An antibody Fv against an Aliivibrio Hpt domain protein, change by change

The target is an Hpt domain-containing protein from an unclassified Aliivibrio, a member of a family that relays phosphate in bacterial signaling. The binder is an antibody Fv, with its heavy chain written HC and its light chain LC, each numbered sequentially from its first residue. Poses and outcomes here are all computed: each variant was judged by how favorable a structure prediction model found its interface, and nothing was measured.

Target sequence: MYSHLRAFNAEDFAVGTSTINGTDDAQFFKVMLKEQLEHEIRGIDKEGIKETIHAIKGISSYGGLNRLYEICNKLEHYHQVIRVNSLKVMLEKEYMKIVNNKDFMN

Starting design: VH: QVQLQQSGPELVRPGVSVKISCKGSGYTFIEYNIHWVKQSHAESLEWIGVILPELDDINYNQKFKDKATMTVDISSSTAYLELARLTSEDSAIYYCARDAYGKLAFAYWGQGTLVTVSS VL: DIVMTQTPKFLLVSAGDKVTITCKASQSIDDELTWYQQKPGQSPKLLIYYRDNRHTGVPDRFTGSGYGTDFTFTISTVQAEDLAVYFCQQTYSGPLTFGGGTKVEIK

The starting design was modelled mostly on its heavy chain. In CDR-H1, HC Glu31 hydrogen-bonded to the backbone of target Met1 and HC Asn33 lay against target Tyr78. In CDR-H2, HC Leu55 sat on target Ile82 and Met90, while HC Asp57 paired with target Arg83 and hydrogen-bonded to target Ser86. In CDR-H3, HC Asp99 hydrogen-bonded to target Tyr78, and HC Leu104 nestled among target Tyr78, Gln80 and Val81. The light chain added a little around target Gln80 and Val81. This design was the first parent; a variant replaced it only when predicted to be better.

Trial 1 combined three changes: HC Glu31→Ser in CDR-H1, HC Asp99→Ile in CDR-H3 and LC His55→Tyr in CDR-L2. Glu31 had held the Met1 backbone, Asp99 had bonded to and covered target Tyr78, and His55 had no steady contact. Together they were predicted to destabilize the complex strongly, and the parent stayed. The model could not place the variant with confidence, so there are no new contacts to read. Losing the polar partner of Tyr78 may have contributed, but the trial cannot divide the blame.

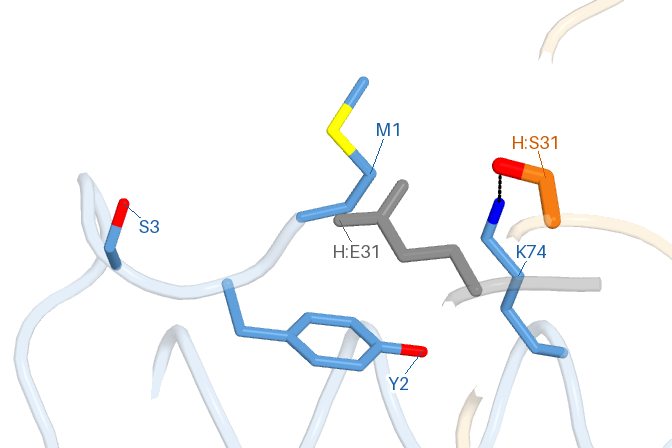
HC Glu31→Ser, with the old side chain in gray, the new one in orange and target Met1, Tyr2, Ser3 and Lys74 in blue. Only one of the repeated predictions is pictured each time, with dashes for its possible hydrogen bonds; the text counts only contacts that most of the models share.

Trial 2 made one change in CDR-H2, HC Leu52→Ser. Leu52 had only grazed target Val81 and Ile82. The complex was predicted to be about as stable as before, so the parent was kept. Ser52 still brushed Ile82, and nearby contacts were reshuffled: HC Glu54 reached target Met90, while HC Leu104 let go of Gln80. Leu52 probably had too little contact in this pose for its loss to matter.

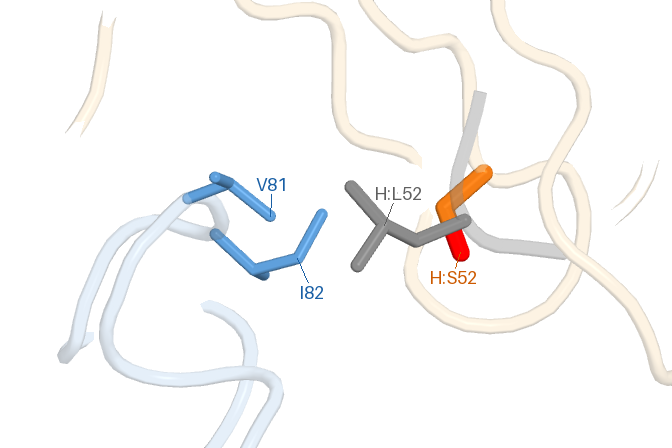
HC Leu52→Ser beside target Val81 and Ile82.

Trial 3 moved to CDR-L1 with LC Glu32→Leu. Glu32 had lain at the edge of the interface, just touching target Gln80. This change was predicted to destabilize the complex, and the parent stayed. No reliable pose came back. Leucine cannot hydrogen-bond through its side chain, which may suit polar Gln80 poorly.

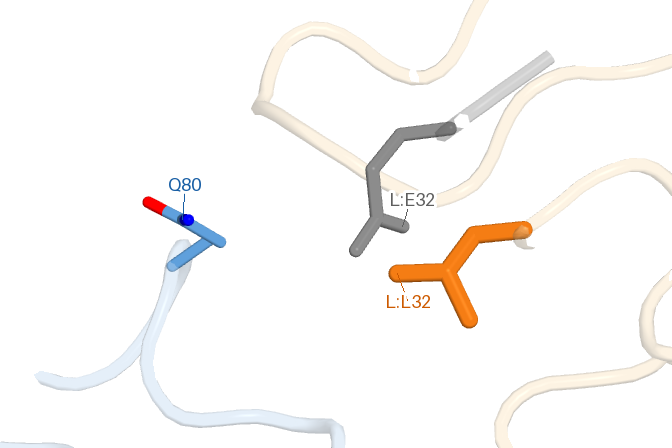
LC Glu32→Leu near target Gln80.

Trial 4 brought together HC Glu31→Gln, HC Asp99→Ile and HC Ala100→Val. The first two positions had the Met1 and Tyr78 contacts already described; Ala100, in CDR-H3, had no steady contact. Again a strong destabilization was predicted, with no trustworthy placement, and the parent was retained. Asp99→Ile is common to this trial and trial 1, which makes it a suspect, though neither trial isolates it.

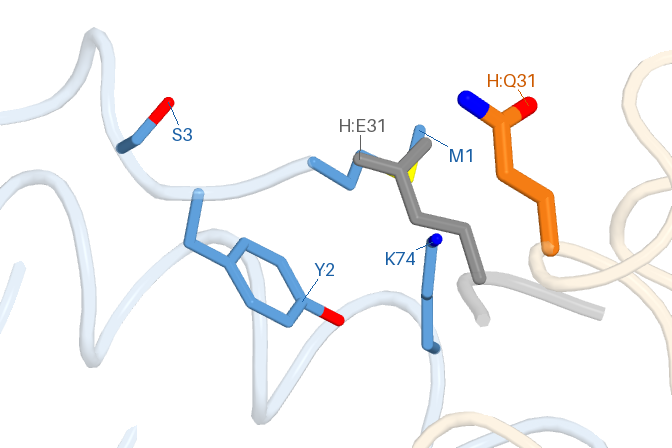
HC Glu31→Gln near target Met1, Tyr2, Ser3 and Lys74.

Trial 5 joined HC Leu55→His in CDR-H2, HC Tyr101→Arg in CDR-H3 and LC Gly94→Arg in CDR-L3. Leu55 had covered Ile82 and Met90, Tyr101 had rested on target Lys74, and Gly94 had skimmed Gln80. The trio was predicted to destabilize the complex by a wide margin, so the parent did not change. The pose was too uncertain to show new contacts. Placing an arginine where a tyrosine had met Lys74 risks repulsion between like charges, but the three effects cannot be separated.

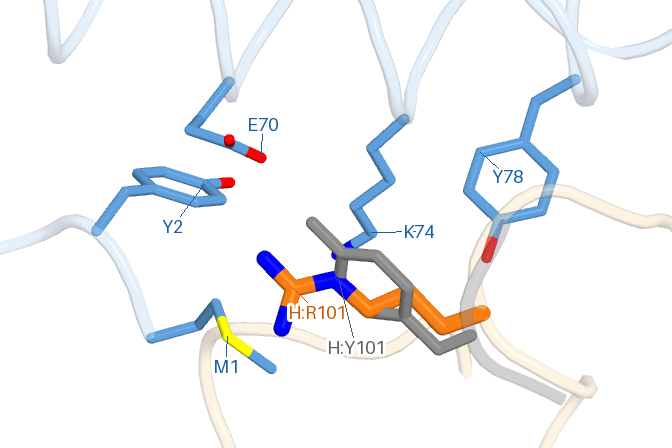
HC Tyr101→Arg, laid onto the earlier design's pose, with target Met1, Tyr2, Glu70, Lys74 and Tyr78.

Trial 6 tested HC Ala100→Met alone, at a CDR-H3 position without a steady target contact. Predicted stability was essentially unchanged, and the parent stayed. Met100 made only a slight touch on Tyr78, so the added bulk seems to have found little to cover.

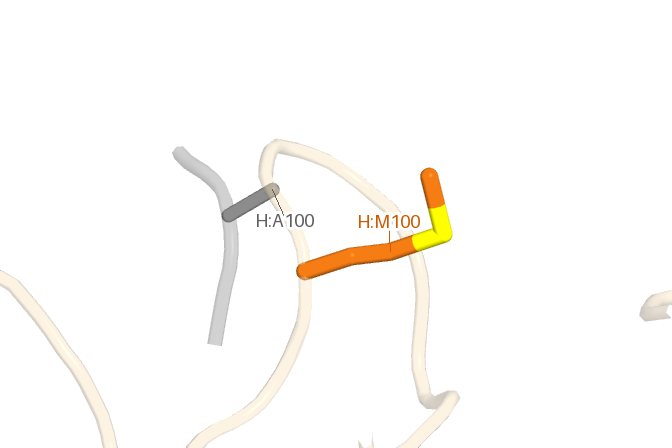
HC Ala100→Met in CDR-H3, with no target residue close enough to be drawn.

Trial 7 changed HC Asp99→Met by itself. Asp99 was the residue both hydrogen-bonded to and packed against Tyr78. The change was predicted to destabilize the complex, and the parent was kept. The model gave no confident placement. Methionine is a fair-sized side chain but cannot replace a carboxylate's hydrogen bonds, so the lost polarity is a likely cause.

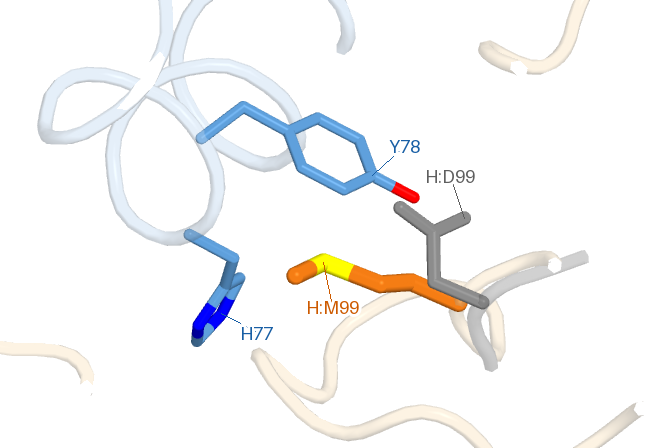
HC Asp99→Met near target His77 and Tyr78.

Trial 8 made the change HC Pro53→Leu, in CDR-H2. Pro53 had no steady contact with the target. This variant was predicted to stabilize the complex and became the new parent. Leu53 had no steady contact either, but its surroundings shifted: HC Leu52 now lay on Val81, HC Asn59 on Arg83, and the backbone of HC Gly102 bonded to target His77. In exchange, the Asp99 hydrogen bond to Tyr78, the Tyr101 contact with Lys74 and the Leu104 contact with Tyr78 were gone from the model. These mixed contacts do not really explain the gain.

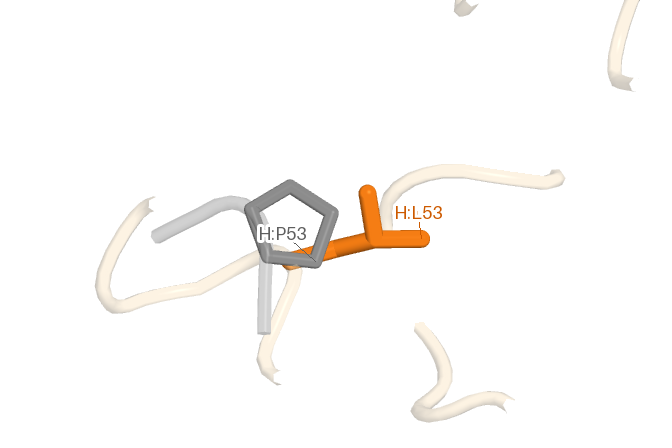
HC Pro53→Leu in CDR-H2, with no target residue close enough to be drawn.

Trial 9 put an acid into CDR-H3 with HC Gly102→Asp. Gly102 had met His77 only through its backbone bond. The change was predicted to stabilize the complex, and it was carried forward. Asp102 kept that bond and laid its side chain against His77; HC Leu104 also gained a backbone bond to His77, and HC Glu54 one to Tyr78. The likely benefit is a side chain where glycine had none.

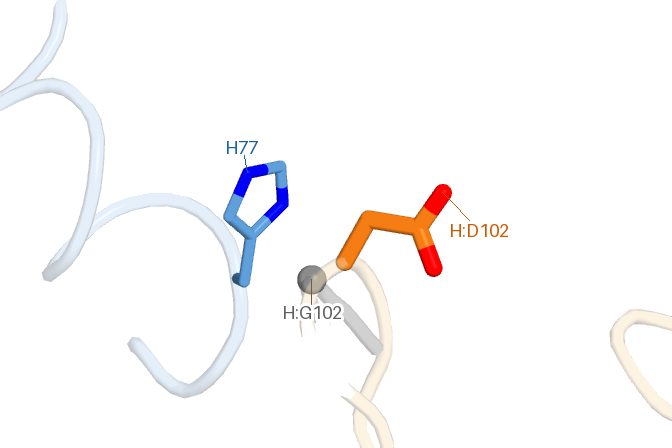
HC Gly102→Asp beside target His77.

Trial 10 returned to CDR-H3 with HC Tyr101→Ser. In this parent, Tyr101 again rested on Lys74. The prediction hardly moved, and the parent stayed. Ser101 just reached His77, and the Glu54 bond to Tyr78 disappeared. The tyrosine's contact with Lys74 was apparently dispensable.

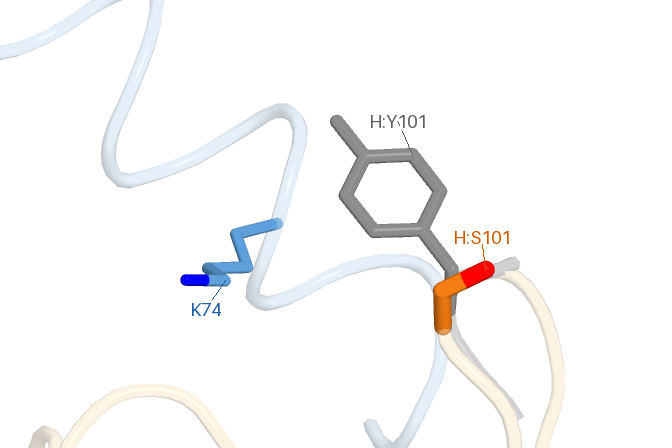
HC Tyr101→Ser near target Lys74.

Trial 11 replaced a CDR-H2 acid, HC Asp57→Gly. Asp57 had formed a salt bridge with Arg83 and a hydrogen bond to Ser86. Its removal was predicted to destabilize the complex severely, so the parent remained. Gly57 had no steady contact, and although HC His35 picked up Tyr78, HC Val50 lost Val81. Glycine has no charge to offer Arg83, which probably accounts for much of the damage.

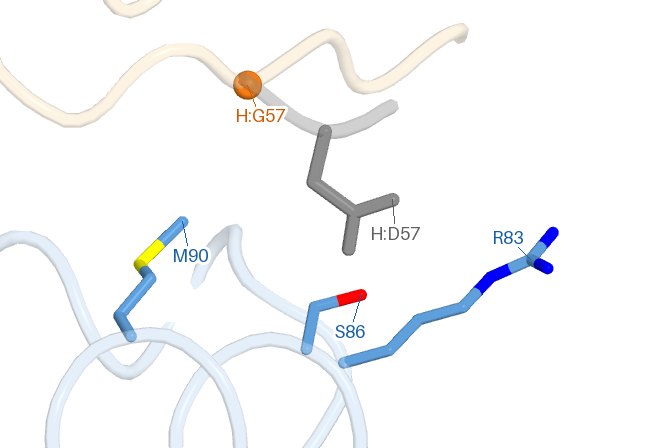
HC Asp57→Gly near target Arg83, Ser86 and Met90.

Trial 12 took HC Glu31→Ser on its own. By this stage, Glu31 was bonding to Lys74 through its backbone. The complex was predicted to be neither clearly better nor worse, and the parent stayed. Ser31 made the same backbone bond, which fits a position where the side chain matters little in this pose.

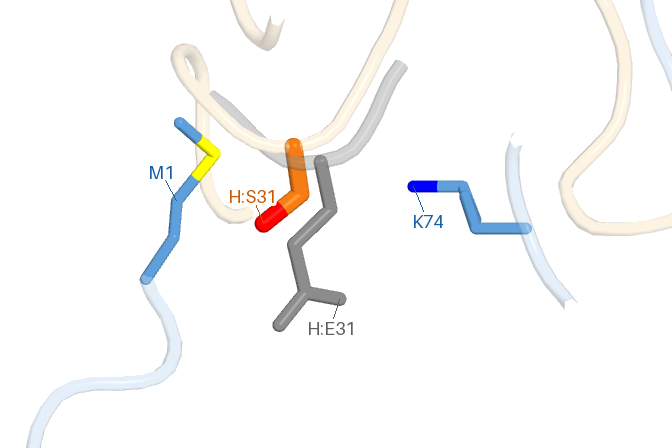
HC Glu31→Ser near target Met1 and Lys74.

Trial 13 changed LC Thr91→Ile in CDR-L3. Thr91 had bonded to Gln80 through its backbone. Predicted stability stayed level, and so did the parent. Ile91 merely touched Gln80, so that bond seems to have contributed little.

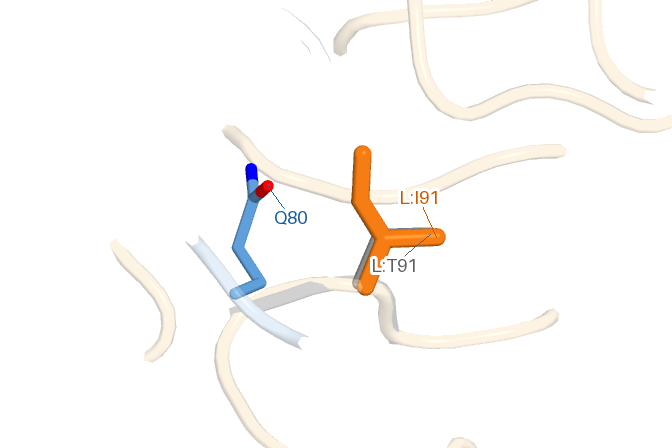
LC Thr91→Ile near target Gln80.

Trial 14 kept the charge but lengthened the side chain with HC Asp57→Glu. Asp57 still had its Arg83 and Ser86 contacts in the parent. The change was predicted to destabilize the complex, though less than glycine had, and it was not adopted. Glu57 lay against Met90 instead, with both polar contacts gone. The extra length probably misplaced the acid, so charge alone was not enough.

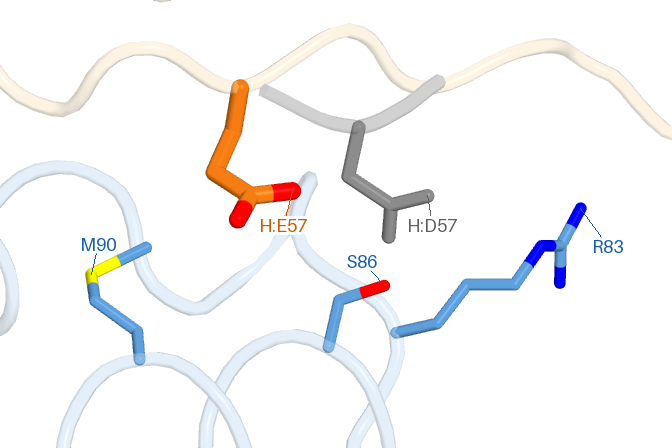
HC Asp57→Glu near target Arg83, Ser86 and Met90.

Trial 15 grouped HC Asn33→Pro in CDR-H1 with LC Ser93→Asp and LC Gly94→Ala in CDR-L3. Asn33 had packed on Tyr78, Ser93 had barely met Gln80, and Gly94 had shared a backbone bond with Gln80. The set was predicted to stabilize the complex and became the parent. Pro33 still covered Tyr78, Asp93 formed a salt bridge with target Lys46, and Ala94 kept its backbone bond while adding contact with Val81. The new pairing of opposite charges is a plausible source of the gain, but no variant isolates it.

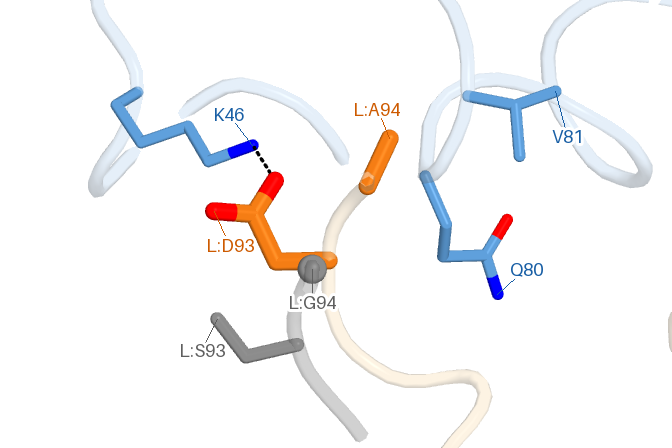
LC Ser93→Asp and LC Gly94→Ala near target Lys46, Gln80 and Val81.

Trial 16 cut back a CDR-H3 side chain with HC Leu104→Gly. Leu104 had packed on Tyr78, Gln80 and Val81. A large destabilization was predicted, and the parent held. Gly104 had no steady contact, and the Glu54 salt bridge with Lys74 was also lost, even as Asp57 regained Arg83. Losing a greasy side chain from the middle of that patch is the simplest explanation.

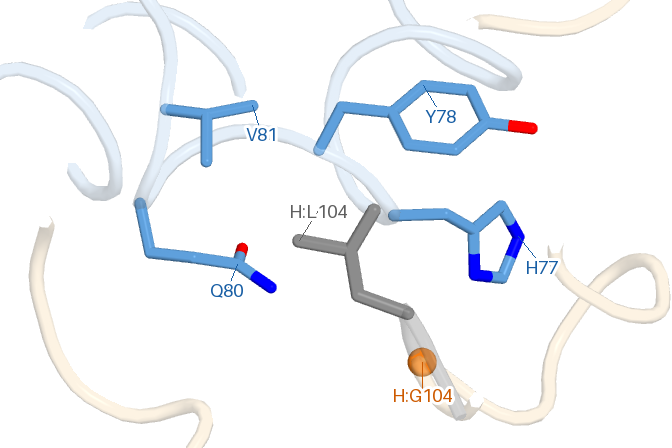
HC Leu104→Gly near target His77, Tyr78, Gln80 and Val81.

Trial 17 revisited CDR-H3 with HC Asp102→His. Asp102 had been resting on His77. The variant was predicted to be on a par with the parent, which therefore stayed. His102 kept the His77 contact and added a hydrogen bond to Tyr78, so either side chain appears able to fill this spot.

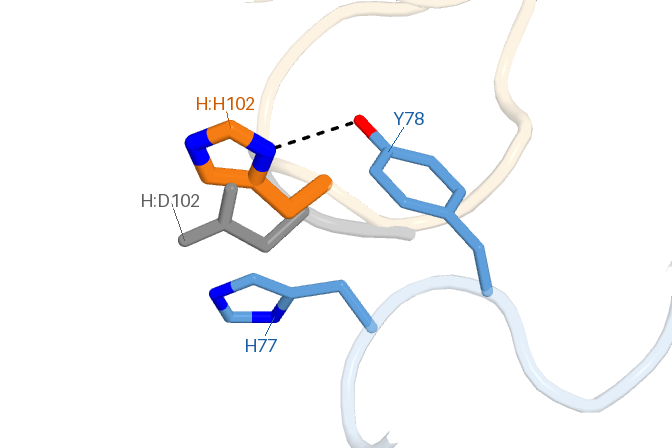
HC Asp102→His near target His77 and Tyr78.

The overall best is therefore the parent set in trial 15, carrying HC Pro53→Leu, HC Gly102→Asp, HC Asn33→Pro, LC Ser93→Asp and LC Gly94→Ala. It is predicted to be far more stable in complex than the starting design.

Final design: VH: QVQLQQSGPELVRPGVSVKISCKGSGYTFIEYPIHWVKQSHAESLEWIGVILLELDDINYNQKFKDKATMTVDISSSTAYLELARLTSEDSAIYYCARDAYDKLAFAYWGQGTLVTVSS VL: DIVMTQTPKFLLVSAGDKVTITCKASQSIDDELTWYQQKPGQSPKLLIYYRDNRHTGVPDRFTGSGYGTDFTFTISTVQAEDLAVYFCQQTYDAPLTFGGGTKVEIK

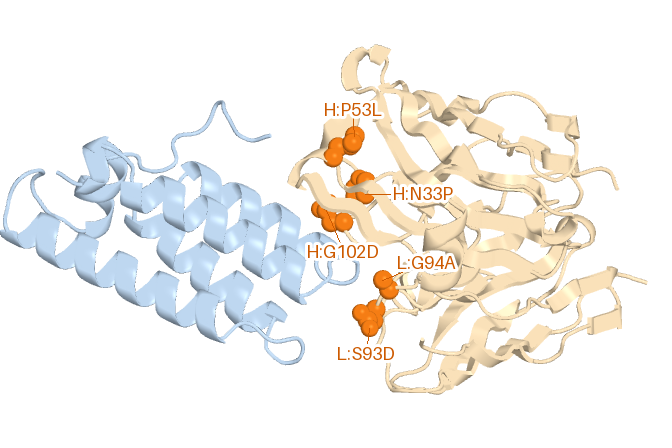
The whole final complex, with the target in pale blue, the binder in pale orange and the side chains that differ from the start as orange spheres.

For this target, the predictions favor a heavy chain centered on Tyr78, Val81 and Ile82, with acids facing the basic residues around them. HC 104 needs a greasy side chain; glycine cost a great deal. HC 99 is best left as aspartate, since methionine alone was worse and isoleucine appeared only in poor combinations. HC 57 also favors aspartate over glutamate or glycine, although in the final model it touches Met90 and HC Asn59 holds Arg83. HC 102 gains from a side chain beside His77, whether aspartate or histidine. HC Glu54, never varied, pairs with Lys74 in the final model.

On the light chain, position 32 favors glutamate over leucine, and it hydrogen-bonds to Gln80 in the final model. Aspartate at 93, facing Lys46, and alanine at 94, against Val81, look sensible but were tested only together with HC Pro33. Leucine at HC 53 helped for reasons the contacts leave unclear. HC 31, 52, 100 and 101 and LC 91 tolerated the single changes tried. What to avoid is stripping out the central greasy contact or the well-placed acids; adding arginines near Lys74 also looks risky, though that rests on one combined trial.